The target is the quercetin 2,3-dioxygenase C-terminal cupin domain-containing protein from Solirubrobacterales.

Target sequence, possibly a single domain: MRTGEQLVDGRTGVQVVVLADAHDTGGAYGLLEVALPGGTCRSVGGRPAPLRLELEILHGHLLVDGDPLRAGDQVALAGDALARWTVEAGRGVLLLVEIRPGGHLRAAVQMLLDGD

Starting nanobody (VHH), with each chain numbered sequentially: EVQLVESGGGLVQPGGSLRLSCAASGVTFSVETVGWFRQAPGKGREFVATHYSAEDRSRTNYADSVKGRFTISRDNAGNSVYLQMNSLRAEDTAVYYCLFLVLDEDDYVPFEAYWGQGTQVTVSS

Computed backbone of the complex, before any changes:
Amino acid sequence: MRTGEQLVDGRTGVQVVVLADAHDTGGAYGLLEVALPGGTCRSVGGRPAPLRLELEILHGHLLVDGDPLRAGDQVALAGDALARWTVEAGRGVLLLVEIRPGGHLRAAVQMLLDGD
Amino acid sequence: EVQLVESGGGLVQPGGSLRLSCAASGVTFSVETVGWFRQAPGKGREFVATHYSAEDRSRTNYADSVKGRFTISRDNAGNSVYLQMNSLRAEDTAVYYCLFLVLDEDDYVPFEAYWGQGTQVTVSS
């Protein structure tokens, strides 16, 4: 994964921009801007790797295991914890996502797009 | 047609300051994330700073190597973004690129990324 890289999953419409990779942060974290289309419903996580996602909702609403998160809300998720993400029909949701540690950025991007 | 023009680069001594500007034209949709990235010879593109803002919300992120020295800002209309660079070091030498992420007014997905052509910053004795 390279800083400035833009990835789009043609099947789901999920879109990722890599704002910072591990090189940018000395391995401490990676930073992504992520767009999920309206109607997205998928399981995220369940990876055995010790990575964490720290999400901030920039726009829209995201449900995580049924719990609504709105713009400005922040949540931390363990990468080994499986969670169901749901985006209401309509405009979609925009997320800022920190991946810790940064060495797991590729695995996190694959988990967010379409490949666990 | 969206066009981004960077300016403000140049040659400066270590410890000096520069202010970069990026002006966007042709933007008809909301620009909510702006950023600065840099690329040194023989290296990949590096993150410098991003600034997200919409309505009454904002979020700024800096690369660890520039925290406390660089400040990203944007004008009220959001069509210009700036990078104030202080206490410059030789390792800050790079071509600096601005980034605008433009969202559709009716649908936040997908967004489009626009990059400037770059402005050279050289920090040398």

All structures and effects on binding are computational predictions, not measurements.

Round 1 tests T33->I/T50->W. Binder T33 in CDR1 hydrogen-bonds to target E33, and T50 in CDR2 rests against target L19. The variant is predicted to bind far more loosely than the starting design, which remains the current lead. No reliable binding pose emerges. Isoleucine cannot donate the hydrogen bond and tryptophan may be too bulky, but these effects cannot be separated.

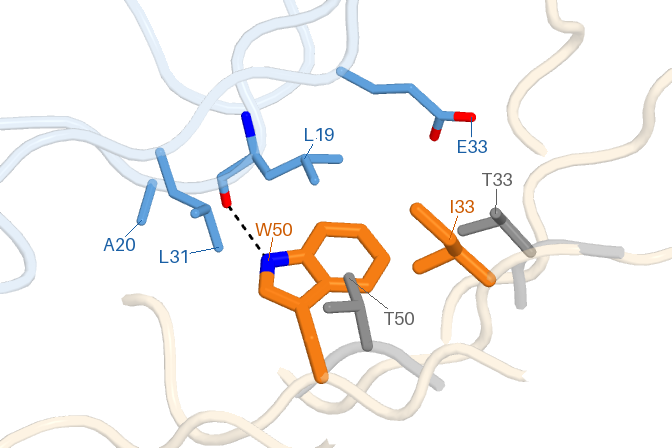
T33->I/T50->W near target L19, A20, L31 and E33, with old side chains gray, new ones orange and target residues blue. These views use one predicted model apiece and draw its polar contacts as dashes; the discussion ignores those that don't recur across predictions.

Round 2 tests T50->L/Y108->P, replacing the threonine beside target L19 and a CDR3 tyrosine lying against target H59 and R91. Predicted binding is better than that of the current lead, and both substitutions are kept. L50 reaches target L19 and L96, P108 only grazes target H59, and binder Y52 trades a hydrogen bond to the target L58 backbone for one to E56. Leucine plausibly suits this nonpolar patch, although either substitution could account for the gain.

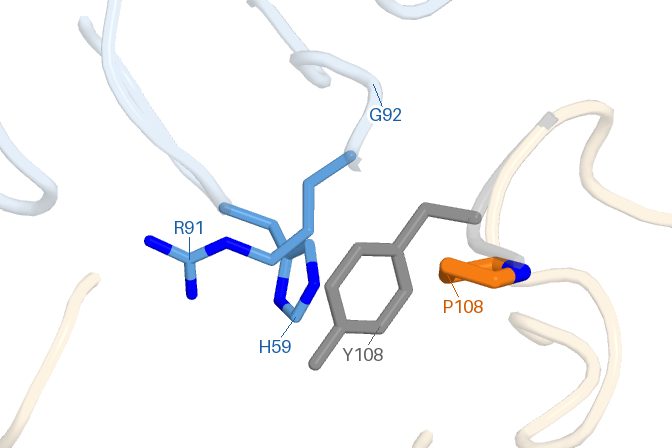
Y108->P beside target H59, R91 and G92.

Round 3 makes L103->A in CDR3, where the leucine touches target H59 and L94. With alanine in place, the binder is expected to bind more tightly, and it becomes the current lead. A103 makes no persistent contact, while framework F47 regains contact with target L19. A smaller side chain may let the loop settle better, but the contacts offer no clear explanation.

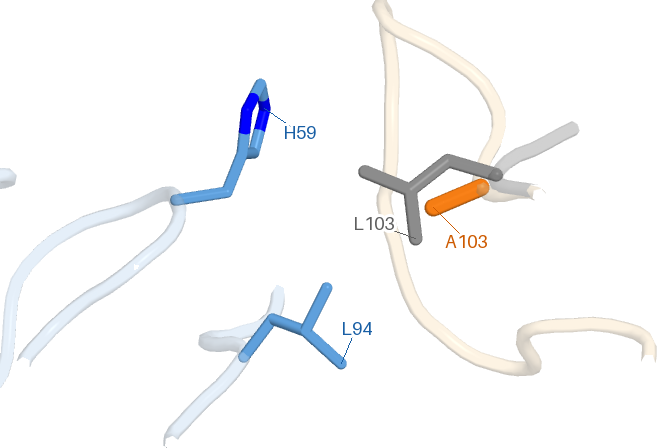
L103->A beside target H59 and L94.

Round 4 combines T33->V/P110->R. Binder T33 hydrogen-bonds to target E33, and P110 in CDR3 brushes target Q15. The pair appears to impair predicted binding severely and is dropped. Both new side chains make only marginal contact, and framework contacts with target L19, T25 and L31 disappear. Valine resembles threonine but lacks its hydroxyl, so the lost hydrogen bond is a plausible cause, as is the loss of proline's rigidity.

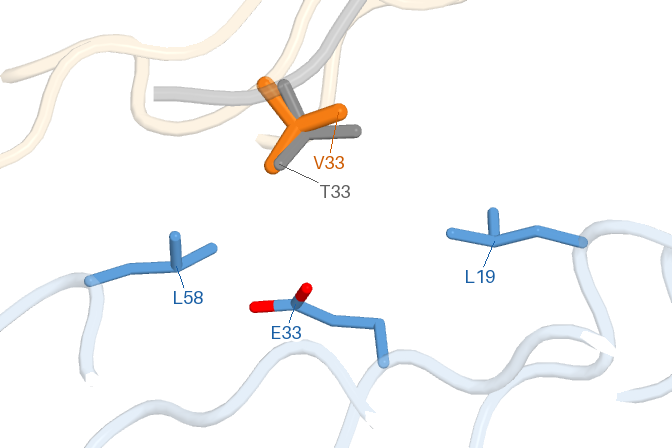
T33->V near target L19, E33 and L58.

Round 5 tests Y52->K/F111->L. Y52 in CDR2 hydrogen-bonds to target E56 and covers L58 and L96, while F111 in CDR3 spans target Q15, V17, E33, A35 and L94. Here, modelled binding gets worse, and the current lead stands. K52 forms a salt bridge with target E56 but leaves L58. L111 keeps the backbone hydrogen bond to target Q15 but packs against only E33 and L94. The new charge pair probably fails to repay the lost packing.

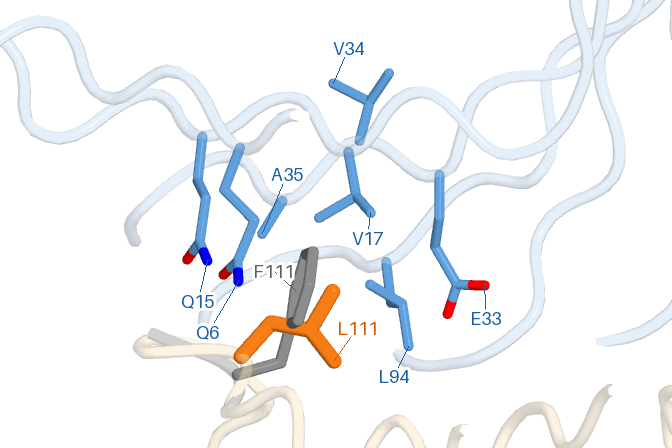
F111->L among target Q15, V17, E33, A35 and L94.

Round 6 tests R59->F/F111->I. R59 in CDR2 forms a salt bridge with target E56, and F111 covers the strand surface around target V17, A35 and L94. This variant is predicted to bind more tightly and becomes the current lead. F59 lies against target E56, while I111 retains the backbone bond to target Q15 and packing with A35 and L94. The reduced contacts do not explain the gain, and neither substitution can be credited alone.

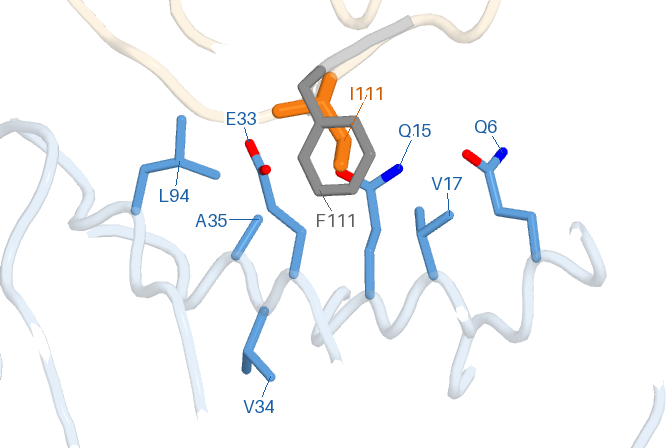
F111->I among target Q15, V17, E33, A35 and L94.

Round 7 introduces Y52->K/I111->H. Binder Y52 engages target E56, L58 and L96, and binder I111 engages target Q15, A35 and L94. Computed binding is far worse than that of the current lead, so neither is retained. The variant cannot be placed on the target with confidence. Both substitutions bring more polar groups to nonpolar surfaces, which may be the cause.

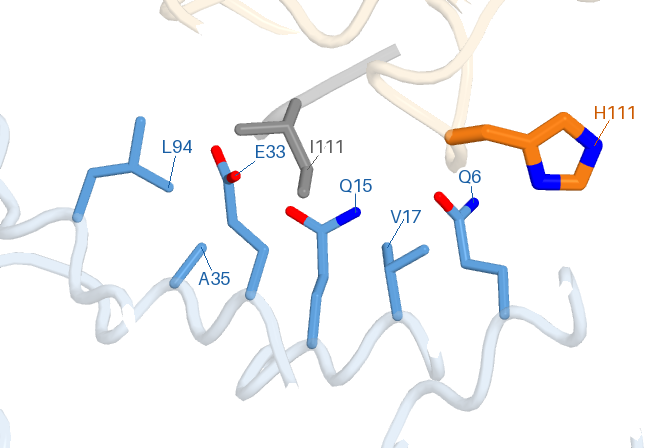
I111->H, laid onto the earlier design's pose, near target Q15, A35 and L94.

Round 8 tests E55->I/D106->G. E55 in CDR2 touches target A71, and the backbone of D106 in CDR3 hydrogen-bonds to target R91. With these substitutions, the binder is expected to bind much more loosely, and they are discarded. G106 preserves the backbone bond, but I55 finds no steady partner and binder F47 loses its contact with target L19 and its hydrogen bond to D24. An exposed isoleucine or a more flexible CDR3 could be responsible.

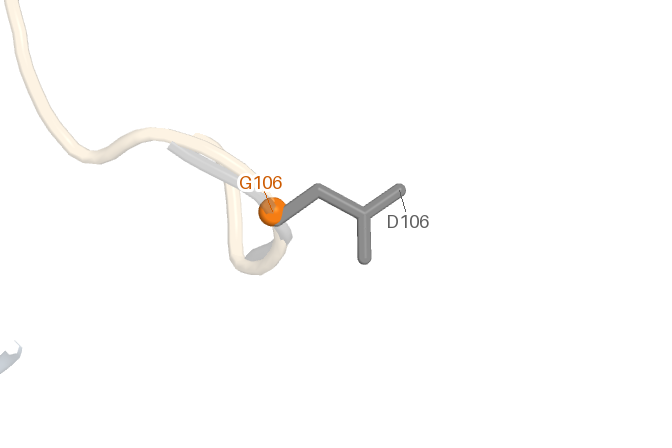
D106->G, with no target residue close enough to be drawn.

Round 9 makes L101->I in CDR3, where leucine rests against target E33. The substitution appears to weaken predicted binding and is not kept. I101 touches both V17 and E33 of the target, but binder L50 and N61 lose target L31, and binder D64 loses a backbone hydrogen bond to target D24. Branching nearer the backbone may nudge the binder away from these contacts.

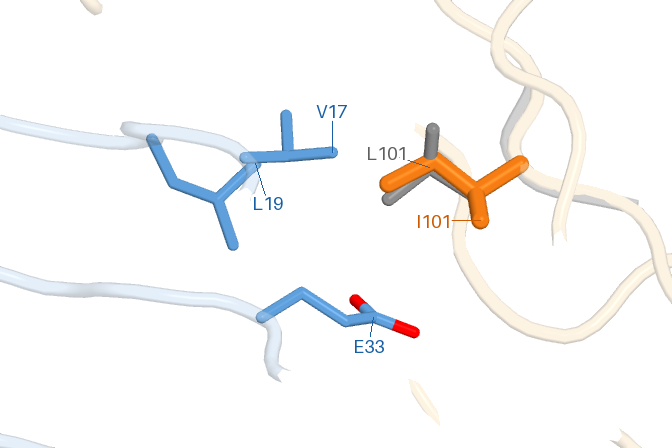
L101->I near target V17, L19 and E33.

Round 10 makes I111->T, replacing the side chain that meets target A35 and L94. In this case computed binding gets much worse, and the current lead is unchanged. No dependable pose is found. Threonine branches like isoleucine but is smaller and polar, which suggests that this site needs hydrophobic bulk.

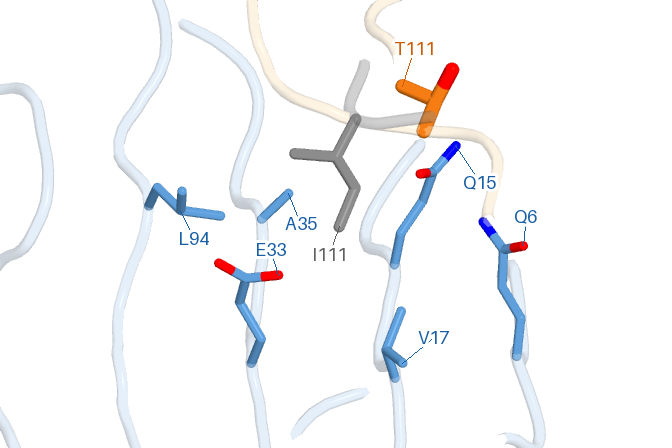
I111->T among target Q15, V17, A35 and L94.

Round 11 tests A54->S/E55->G in CDR2, where the alanine touches target E56 and L58 and the glutamate touches target A71. The variant is predicted to bind about as well as the current lead and does not replace it. S54 hydrogen-bonds to target E56 and the backbones of I57 and G72, while G55 only skims the surface. The new bonds may merely offset the cost of displacing water or of glycine's flexibility.

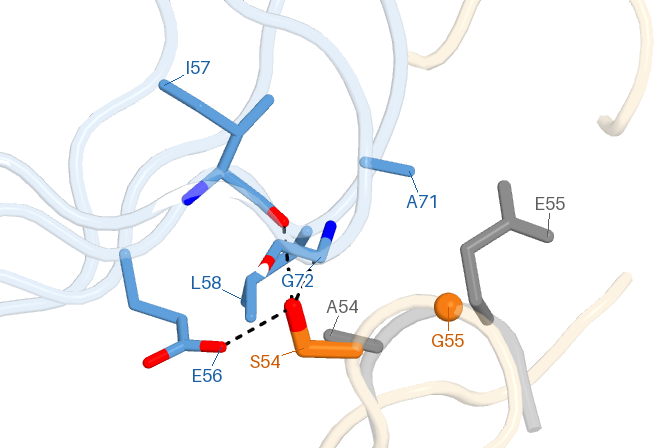
A54->S/E55->G beside target E56, I57, L58, A71 and G72.

Round 12 makes L50->A, at a residue now in contact with target L19 and L31. Predicted binding is roughly equal to that of the current lead, which keeps its leucine. A50 has no lasting contact, and binder Y52 gains target L19 while giving up its hydrogen bond to E56. The tyrosine may compensate for the missing leucine.

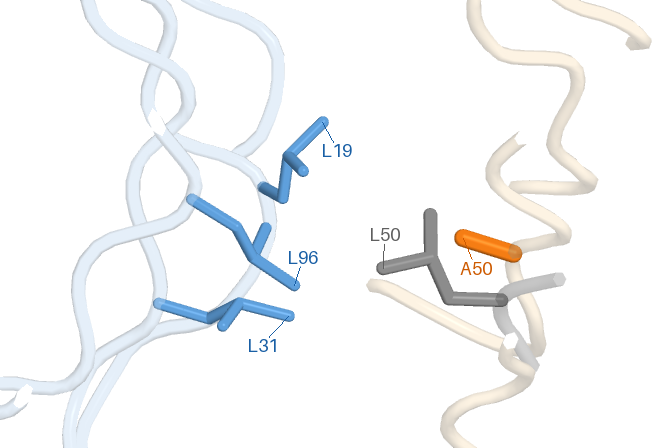
L50->A near target L19, L31 and L96.

Round 13 combines L101->I/D106->E. Binder L101 touches target E33, and the binder's D106 backbone bonds to target R91. Once both are introduced, the binder is expected to bind more loosely, so the current lead stays. E106 adds a salt bridge to target R91 and I101 again reaches target V17, but CDR2 loses contacts with target L31, E56 and G72. The salt bridge seems insufficient to rescue L101->I.

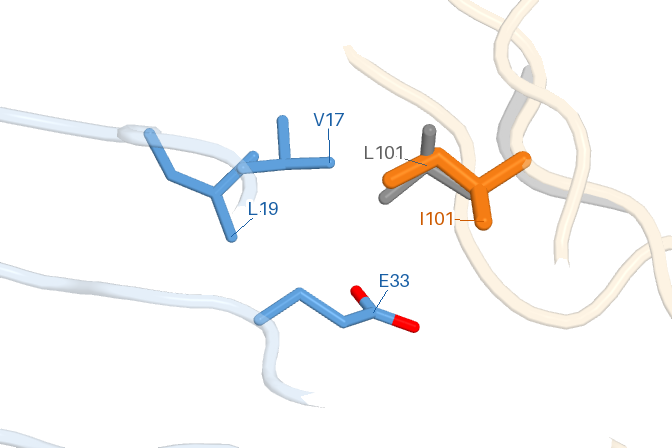
L101->I beside target V17, L19 and E33.

Round 14 makes E32->V in CDR1, where the glutamate lies against target L94. This appears to impair modelled binding and is set aside. V32 touches target H59 as well as L94, yet CDR2 again loses contacts with target L31, E56 and G72. The local gain may come at the expense of the neighbouring loop's fit.

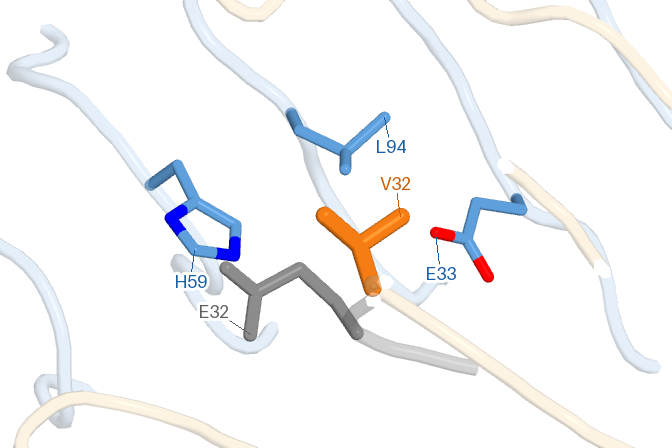
E32->V near target E33, H59 and L94.

Round 15 tests L101->I/P108->Y. Binder L101 meets target E33, and P108 now nestles against target H59, G92, V93 and L94. For this pair, predicted binding gets far worse, and neither is carried forward. I101 adds target V17 and Y108 hydrogen-bonds to target R91, but the tyrosine does not pack against G92 or V93, and contacts with target L19 and L31 are lost elsewhere. The drop exceeds that of L101->I alone, suggesting that proline fits this loop better.

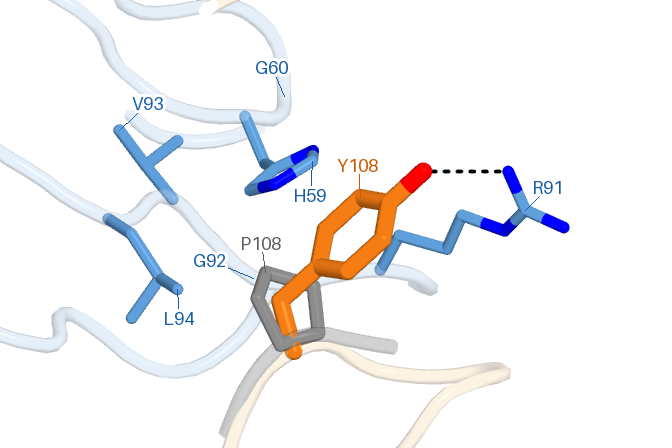
P108->Y beside target H59, R91, G92, V93 and L94.

Round 16 makes L101->H, replacing the leucine against target E33. The variant is predicted to bind far more loosely and is rejected. H101 touches target V17 instead, the binder shifts, and binder E32 and F47 lose target L94 and L19, respectively. As with isoleucine, departing from leucine's shape seems to disturb the wider interface.

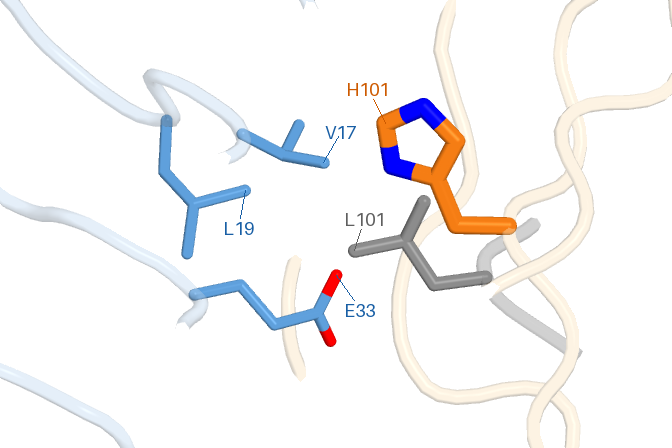
L101->H near target V17, L19 and E33.

The best design is the lead from round 6, carrying T50->L/R59->F/L103->A/Y108->P/F111->I. It is predicted to bind far better than the starting nanobody, with a confidently modelled interface.

Final sequence: EVQLVESGGGLVQPGGSLRLSCAASGVTFSVETVGWFRQAPGKGREFVALHYSAEDRSFTNYADSVKGRFTISRDNAGNSVYLQMNSLRAEDTAVYYCLFLVADEDDPVPIEAYWGQGTQVTVSS

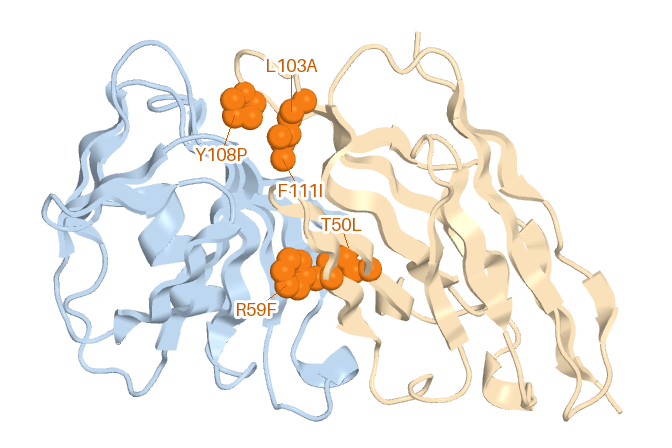
The final complex, with the target pale blue, the binder pale orange and side chains that differ from the start as orange spheres.

The predictions favor a binder that covers the target's exposed strands with well-fitted nonpolar side chains. In CDR3, this means leucine at 101 against target E33, a small residue at 103, proline at 108 against target H59 and G92 to L94, and a hydrophobic residue such as isoleucine at 111 over target A35 and L94, with its backbone bonded to Q15. The favored design also keeps the hydroxyls of binder T33 and Y52 for target E33 and E56, and has phenylalanine at 59, although these positions are tested only in paired substitutions. Glutamate is preferred to valine at binder position 32, while 50, 54 and 55 tolerate small residues. Framework F37, F47, N61 and D64 hold the region around target L19, D24 and L31.

The predictions argue against polar residues at binder position 111, isoleucine or histidine at 101 and, less certainly, lysine at 52 or aliphatic residues at 33. They also give little reward for an added salt bridge or local contact when packing elsewhere is lost.